Researcher: The target is a DUF982 domain-containing protein from Mesorhizobium, possibly just one domain of it: MMEAVFPSRTYLSSDDLDMLTRIFADHCQAFRIPAGPEQDDVARLIMVLFISGTDDADDIRAALTASRPVH

The starting antibody Fv, with heavy (HC) and light (LC) chains each numbered sequentially, is: VH: EVQLVESGGGLVQPGGSLRLSCAASGFTSDKHAMHWVRQAPGKGLEWVASINPRRGFTYYADSVKGRFTISADTSKNTAYLQMNSLRAEDTAVYYCARASDNIDEAGALLYWGQGTLVTVSS VL: DIQMTQSPSSLSASVGDRVTITCRASQSVSNYLAWYQQKPGKAPKLLIYSASKLQSGVPSRFSGSRSGTDFTLTISSLQPEDFATYYCQQMQLYYGLIVTFGQGTKVEIK

Folding the sequences together gives this model.
């Protein structure tokens, strides 16, 4: 799933991919995000953050939580 | 105190080349992407290119792919746009833009330069 | 590619009017949608980020909302300084980073 949303022109190290995959899994589990379009949007948001320069795991997790709609 | 300043615009003939610069100052972090956005006279905003200066990722709009090259010099906090094979439709004001350091504002461009005019005409 | 279709392309309004501008995404997108105001000869100014969050220093008469793929900018009571062109912007991942602007909405005095 994460590999399908990562662009072929962005070369990720295995460590980066592992970090981003863990952030994705933890966030979706913590907020009970159902599989499908909603999880796909989380994956895209993580990747936009990462390639835009927010690449610390704690910062990415904080940004994901901050971007959630209220209720 | 935060500033983005574009330079390098001017008049050039079709097929010519021009190099734009965007000097950044006053930012607390140099890791965030720099973006070029252009606006043709009387037209809307069009994204051109982006660079993540620390990781070296580059992205281009289809309309400029193969002709324009974005680069950065992190020691000077400066991004560049090398424009080759210029066409009349590349005539525009070129802005550079950047997000804030506040992670809550991700995905938005808080800081913009004043723009530099590129005119491609015979 | 994800397209952002902005409507209307222009409108005429009076001071005090409620103004609504819509930006529709062609596909499901993240909450990373921003709204900008631009006056002639000036760079765009950020108004709204993350669809509904008001940028510091922006008057509270501006608000943003989302319903599915429709994003809305509202000016509750139009002021003379609000006559400008407004743009939505999405940052999205589709075979790489894509930054997409709506085509703009010009708000003119009636």
């Amino acid at each position: 799933m994460m590999e399908a949303v990562f662009p072929s022109r962005t070369y990720l190290s295995s460590d980066d991919l592992d970090m981003l995959t863990r952030i994705f899994a933890d966030h979706c589990q913590a907020f009970r995000i159902p599989a499908g379009p909603e999880q796909d949007d989380v994956a895209r948001l993580i990747m936009v953050l990462f390639i835009s320069g927010t690449d610390d795991a704690d910062d990415i997790r904080a940004a994901l939580t901050a971007s959630r709609p209220v209720h | 105190e935060v500033q983005l300043v574009e330079s390098g615009g001017g008049l050039v003939q079709p097929g010519g080349s021009l190099r734009l610069s965007c000097a950044a100052s006053g930012f607390t972090s140099d890791k965030h992407a720099m973006h070029w956005v252009r606006q043709a006279p009387g037209k809307g905003l069009e994204w051109v290119a982006s660079i993540n200066p620390r990781r070296g990722f580059t992205y281009y709009a289809d309309s400029v792919k193969g002709r324009f090259t974005i680069s950065a010099d992190t020691s000077k906090n400066t991004a560049y746009l090398q424009m080759n094979s210029l066409r009349a439709e590349d005539t525009a004001v070129y802005y550079c833009a950047r997000a804030s350091d506040n992670i809550d504002e991700a995905g938005a461009l808080l800081y913009w330069g004043q723009g530099t005019l590129v005119t491609v005409s015979s | 590619d994800i397209q952002m279709t902005q409507s209307p392309s222009s409108l005429s309004a009076s001071v005090g009017d409620r103004v609504t501008i819509t930006c529709r995404a062609s596909q499901s997108v993240s909450n990373y949608l921003a709204w900008y105001q631009q006056k002639p000869g000036k760079a765009p100014k950020l108004l709204i980020y993350s669809a509904s969050k008001l940028q510091s220093g922006v008057p509270s008469r501006f608000s943003g909302s989302r319903s599915g793929t429709d994003f809305t900018l509202t000016i509750s009571s139009l002021q003379p300084e609000d006559f400008a062109t407004y743009y939505c912007q999405q940052m999205q991942l589709y075979y790489g980073l894509i930054v997409t602007f709506g085509q703009g909405t010009k708000v003119e005095i009636k």

Modeller: All the structures and effects here are computed, and none has been confirmed by experiment.

Researcher: What happens with HC H32Y, HC I103W and LC Q92Y together?

Modeller: This candidate is predicted to be damaging, so the starting design stays. Originally, HC I103 rests against target A62, HC H32 grazes target S52 to T54, and LC Q92 grazes target R44 and V48. Three larger aromatic side chains might crowd the interface, but the candidate has no reliable pose, and no single edit can be blamed.

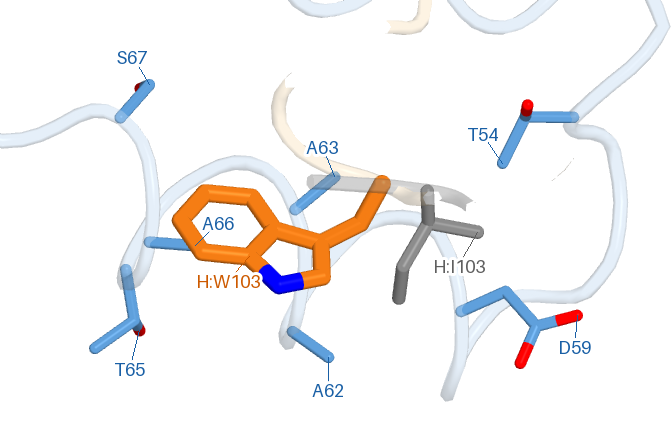
HC I103W, overlaid on the earlier pose near target D59, A62 and A63, with the old side chain gray, the new one orange and target residues blue. Throughout, dashed lines are the polar contacts of just the one model drawn; the text counts only contacts that most of the models share.

Researcher: And HC H32K alone?

Modeller: It is predicted to improve binding, and this becomes the working design. Where the CDR-H1 histidine only brushed the target's S52 to T54 stretch, lysine packs against G53, taking over that contact from HC K31. Its long, flexible chain may fit this loop better than a ring does.

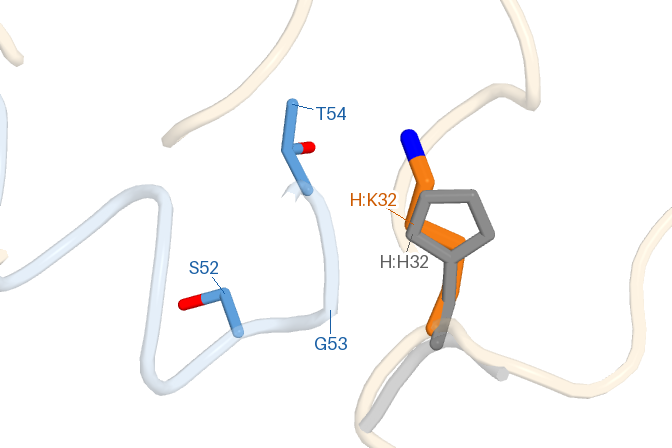
HC H32K beside target S52, G53 and T54.

Researcher: How about HC Y59W with LC N31G and L93K?

Modeller: The combination is predicted to destabilize the complex and is dropped. HC W59 stays against target I51, but its hydrogen bond goes to Y11 instead of T10. LC G31 loses the hydrogen bond to the target's S67 backbone, and LC K93 gives up leucine's packing on target P7 and M47. New contacts from LC Q92 and Y95 apparently don't make up for these losses.

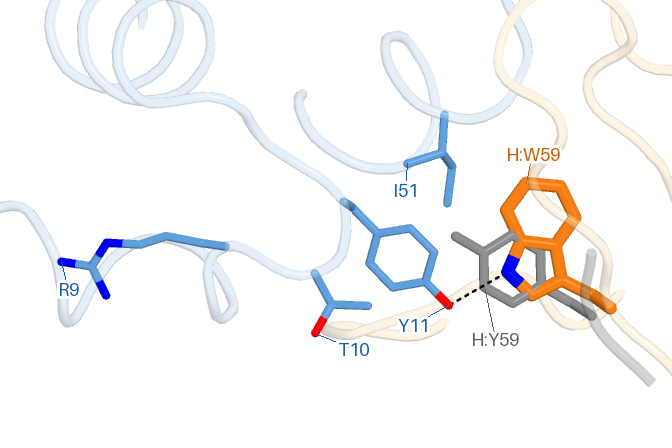
HC Y59W near target T10, Y11 and I51.

Researcher: What does HC F57V do?

Modeller: The prediction is strongly deleterious, so phenylalanine stays. In CDR-H2, its ring lies against target T10, F50 and I51, bridging a loop and a helix. Valine is probably too short to span them, though it yields no dependable pose to inspect.

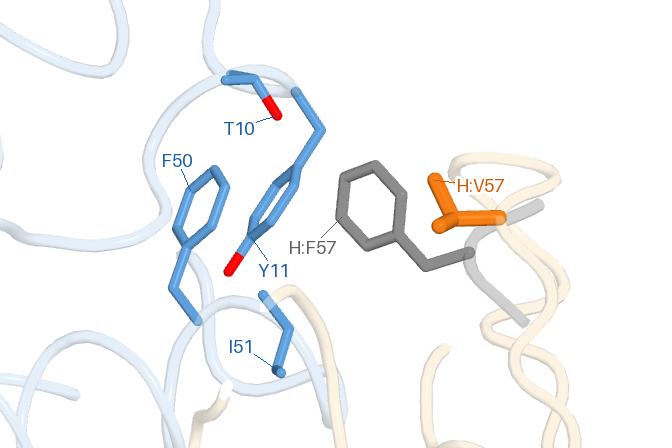
HC F57V with target T10, F50 and I51.

Researcher: And HC F57I?

Modeller: Isoleucine is predicted to impair binding and is set aside. It packs on target Y11 and loses phenylalanine's contacts with T10, F50 and I51, suggesting that being hydrophobic is not enough here.

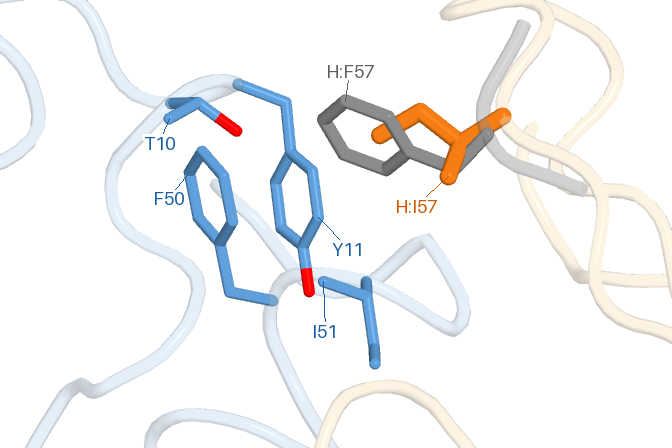
HC F57I with target Y11, F50 and I51.

Researcher: What about HC F57L?

Modeller: This edit is predicted to be harmful too, and F57 remains. Leucine reaches target Y11 and retains I51, but misses T10 and F50. A branched chain seems unable to cover the surface that the flat ring does.

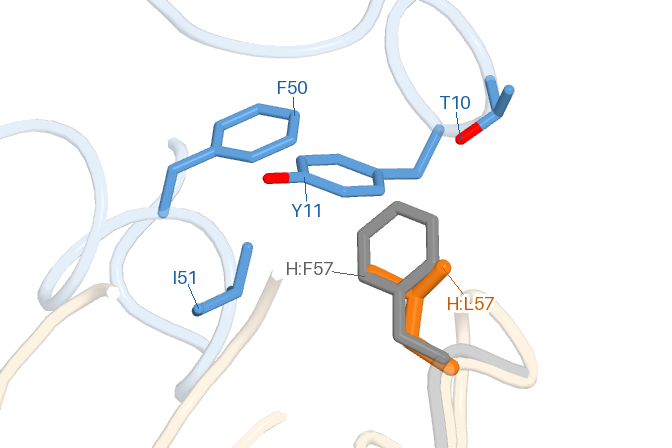
HC F57L among target T10, Y11, F50 and I51.

Researcher: What comes of HC K31L?

Modeller: It is predicted to be severely damaging and is discarded. In the working design, this CDR-H1 lysine forms a salt bridge with target D55, which leucine cannot make. The lost charge is a plausible cause, but the candidate's pose is too uncertain to confirm it.

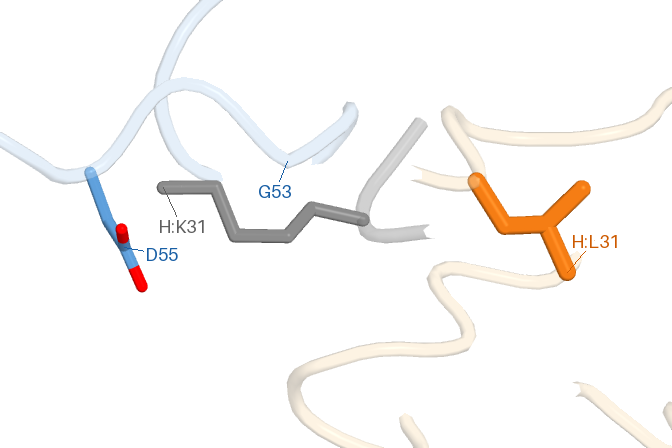
HC K31L near target G53 and D55.

Researcher: How does HC A33S fare?

Modeller: Serine is predicted to be deleterious, so alanine stays. Both pack against target S52 and share a backbone-to-backbone hydrogen bond with it. Serine adds hydrogen bonds to the backbone of target I51 and S52, and LC L93 picks up target F6. The contacts don't explain the result, although burying a hydroxyl can cost more than its bonds return.

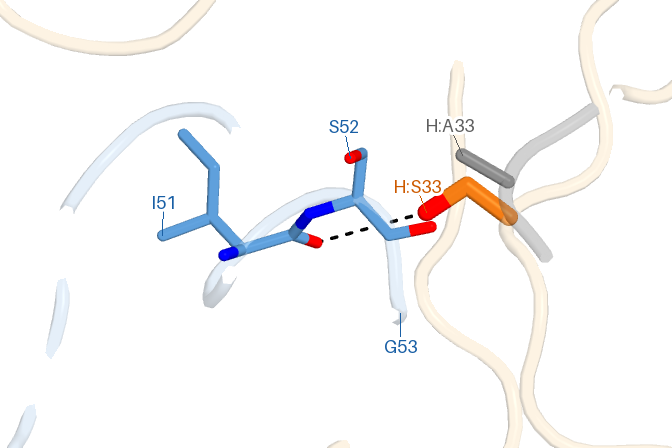
HC A33S against target I51, S52 and G53.

Researcher: And HC K31Y?

Modeller: Tyrosine is predicted to destabilize the complex, so it isn't kept. It trades the salt bridge with target D55 for packing on G53, while HC R54 pairs with D55 instead. Both uncharged replacements fare worse than lysine, which suggests that a positive charge suits this position.

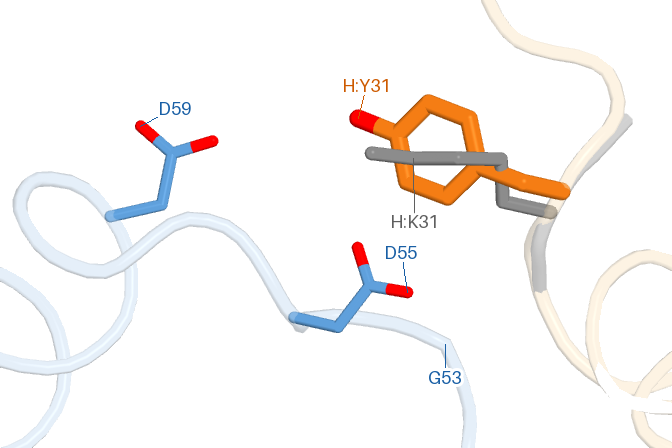
HC K31Y near target G53, D55 and D59.

Researcher: What is the effect of HC F57Y?

Modeller: It is predicted to impair binding, leaving the working design unchanged. Tyrosine keeps target F50, packs on Y11 and L12, and hydrogen bonds to the Y11 backbone, but lets go of T10 and I51. Polar contacts appear elsewhere, while HC K32, HC I103 and LC S30 lose packing. Accommodating the hydroxyl may shift the whole fit.

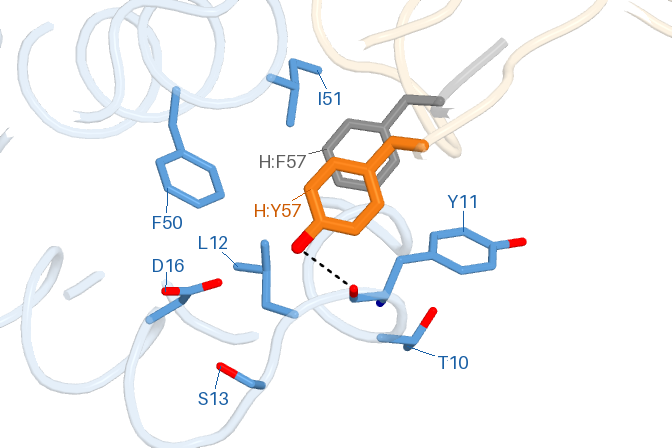
HC F57Y with target T10, Y11, L12, F50 and I51.

Researcher: What about LC L93Y?

Modeller: This candidate is predicted to be highly advantageous and becomes the working design. The CDR-L3 leucine lay against target P7 and M47. Tyrosine keeps M47, packs on S8 and I51, and hydrogen bonds to S8 and T10. It probably suits the site because its ring covers the helix's hydrophobic face while its hydroxyl reaches the polar loop. HC K32 also exchanges packing on target G53 for a hydrogen bond to T54.

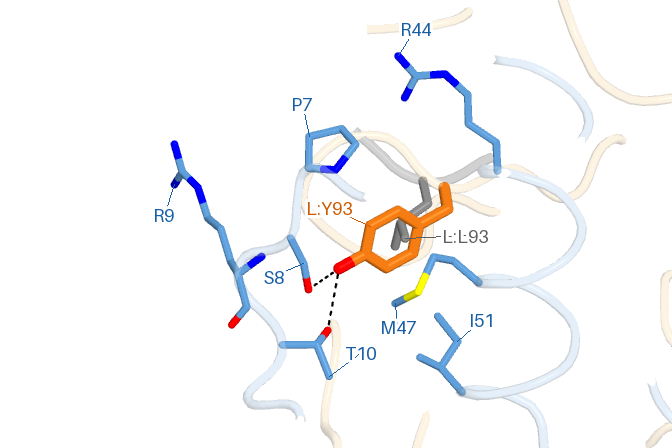
LC L93Y among target P7, S8, T10, M47 and I51.

Researcher: How do HC I103V, LC Y95D and LC I98V do together?

Modeller: They are predicted to be neutral and aren't adopted. HC V103 keeps target D59 and swaps A62 for T54. LC D95 loses tyrosine's packing on target P7 but adds a salt bridge with R9. Neither residue at LC 98 makes a lasting target contact. Gains and losses may cancel, or each may be small.

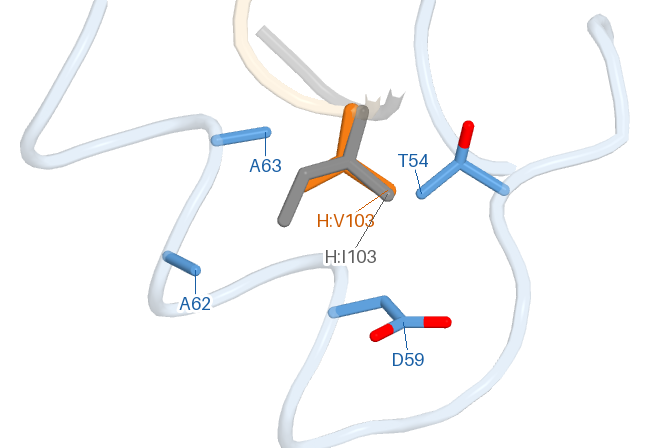
HC I103V near target T54, D59 and A62.

Researcher: And HC A106P and G107L with LC Q92T?

Modeller: These edits are predicted to stabilize the complex, and all three enter the working design. In CDR-H3, A106 only skimmed target L49 and T54, and G107 had no persistent contact. Now P106 packs on target L49, and L107 on V48 and L49. LC T92 largely withdraws from target R44, and LC Y32 gains a hydrogen bond to the target's A63 backbone as other contacts shift. Covering that hydrophobic patch is a likely benefit, but the edits' contributions can't be separated.

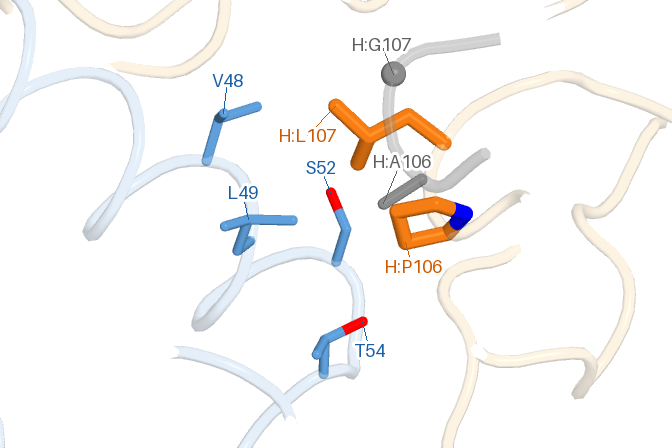
HC A106P and G107L beside target V48 and L49.

Researcher: What about HC I103V with LC Y94S and Y95D?

Modeller: The set is predicted to be tolerated, with no clear gain, and is left out. HC V103 loosens the contact with target D59, and LC S94 loses tyrosine's packing on R44. LC 95, previously just brushing target P7, again pairs with R9 as aspartate, while LC M91 and L97 gain packing on target V48. That salt bridge has now appeared twice without a net benefit.

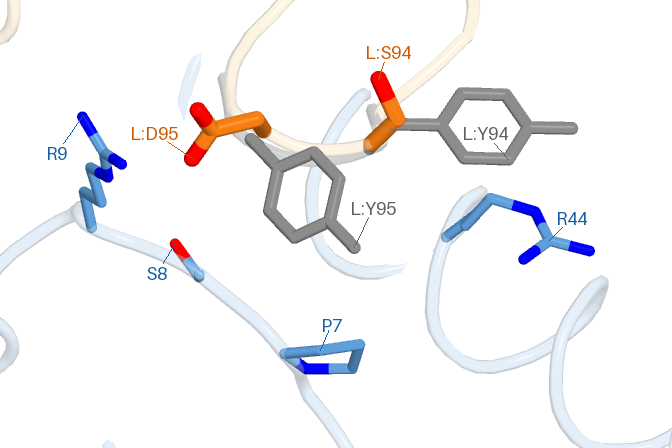
LC Y95D and Y94S near target P7, R9 and R44.

Researcher: What does HC R55H do?

Modeller: Histidine is predicted to be harmless but no better, so arginine stays. The CDR-H2 arginine forms salt bridges with target D16 and D55 and packs on F50 and D55. Histidine retains F50 and hydrogen bonds to D55, while HC K31 loses its own bridge to that aspartate. These salt bridges may therefore matter less than they appear to, and lysine's value at HC 31 may go beyond that one pairing.

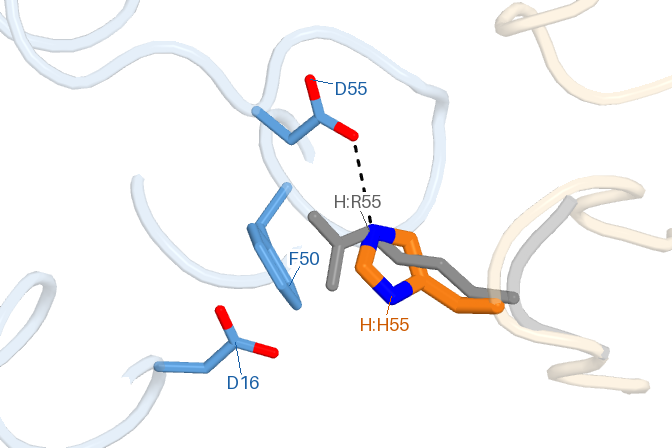
HC R55H with target D16, F50 and D55.

Researcher: How about HC N52K with LC Y32G and Y95H?

Modeller: This candidate is predicted to be very harmful and is rejected. HC K52 replaces asparagine's hydrogen bond to the target's I51 backbone with one to F50, and gains packing and a salt bridge to D55. LC G32 loses all of tyrosine's contacts with target L45, A63 and S67, and LC Y93 loses its bond to target T10. LC 95 stays marginal. Removing the CDR-L1 ring is a likely cause, though that edit isn't isolated.

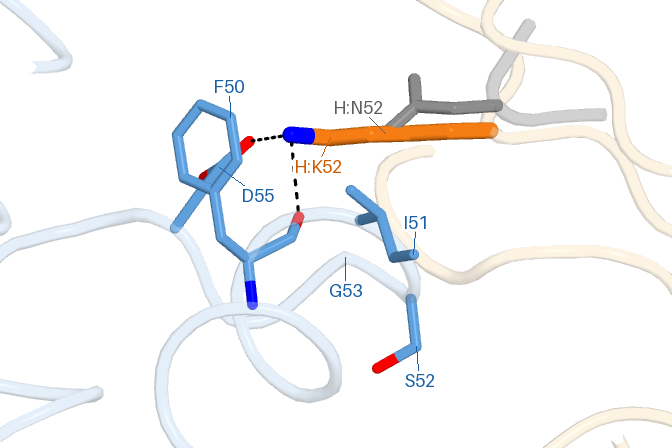
HC N52K near target F50, I51 and D55.

Researcher: And HC F57W and L107V with LC Y93D?

Modeller: Together they are predicted to be deleterious, and the working design stands. HC W57 holds target F50 and I51 but loses T10, and HC V107 holds V48 but loses L49. LC D93 keeps only target M47, giving up P7, R44, I51 and the hydrogen bond to T10. Some packing appears elsewhere, but all three edited positions lose contacts, so any could contribute.

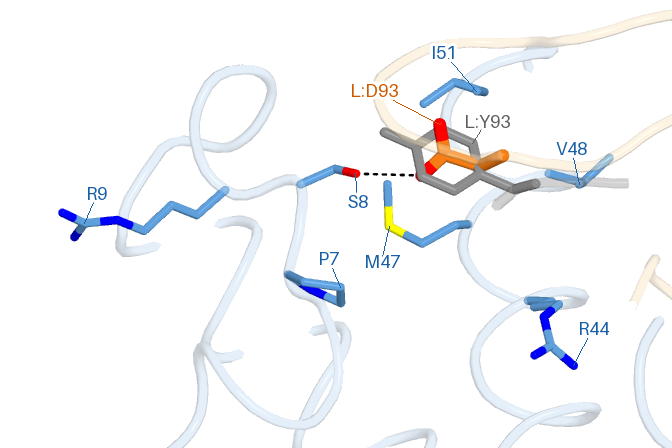
LC Y93D among target P7, R44, M47 and I51.

Researcher: What happens with LC Y94V?

Modeller: It is predicted to be neutral and isn't carried forward. Tyrosine packs on target R44, whereas valine merely brushes R44 and P7, so this ring seems to contribute little.

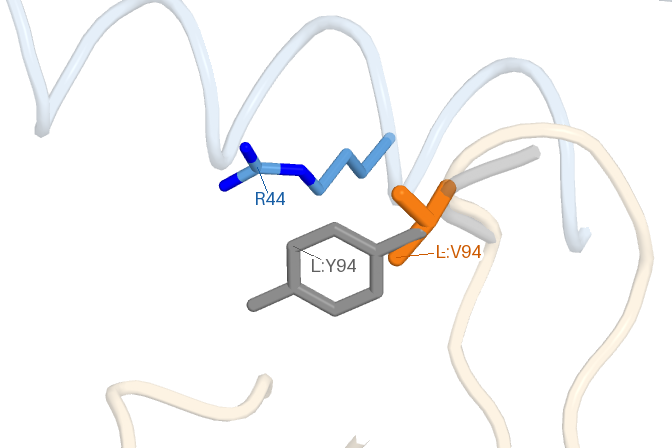
LC Y94V beside target R44.

Researcher: Which design is best overall?

Modeller: The one with HC H32K, A106P and G107L plus LC Q92T and L93Y. It has a confidently modelled interface and is predicted to bind far better than the start.

Its sequence is: VH: EVQLVESGGGLVQPGGSLRLSCAASGFTSDKKAMHWVRQAPGKGLEWVASINPRRGFTYYADSVKGRFTISADTSKNTAYLQMNSLRAEDTAVYYCARASDNIDEPLALLYWGQGTLVTVSS VL: DIQMTQSPSSLSASVGDRVTITCRASQSVSNYLAWYQQKPGKAPKLLIYSASKLQSGVPSRFSGSRSGTDFTLTISSLQPEDFATYYCQQMTYYYGLIVTFGQGTKVEIK

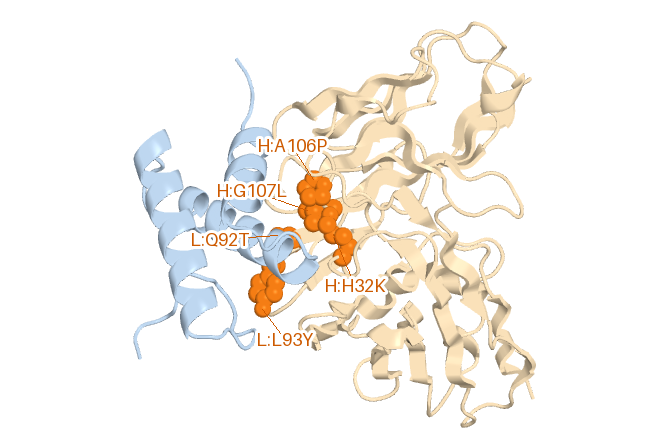
The final complex, with the target pale blue, the binder pale orange and side chains that differ from the start as orange spheres.

Researcher: What does this target want from a binder?

Modeller: The predictions favor covering its hydrophobic helix face, from M47 to I51, and reaching the loop around T10. Tyrosine at LC 93 and phenylalanine at HC 57 do both, and every replacement at HC 57 loses the T10 packing. At the target's S52 to D55 edge, they favor lysines at HC 31 and 32 and a small alanine at HC 33. With support only from combined edits, they also favor nonpolar HC P106 and L107 over target V48 and L49, LC Y32 against target L45 and A63, and keeping HC N52 and Y59 beside target I51.

HC 55 accepts histidine and LC 94 accepts valine, and HC 103 and LC 95 also appear to have some latitude. The predictions argue against aliphatic residues or tyrosine at HC 57, leucine or tyrosine at HC 31, serine at HC 33 and, less certainly, charged residues at LC 93 or glycine at LC 32. An added hydrogen bond or salt bridge is no assurance of better predicted binding, especially when it displaces good packing.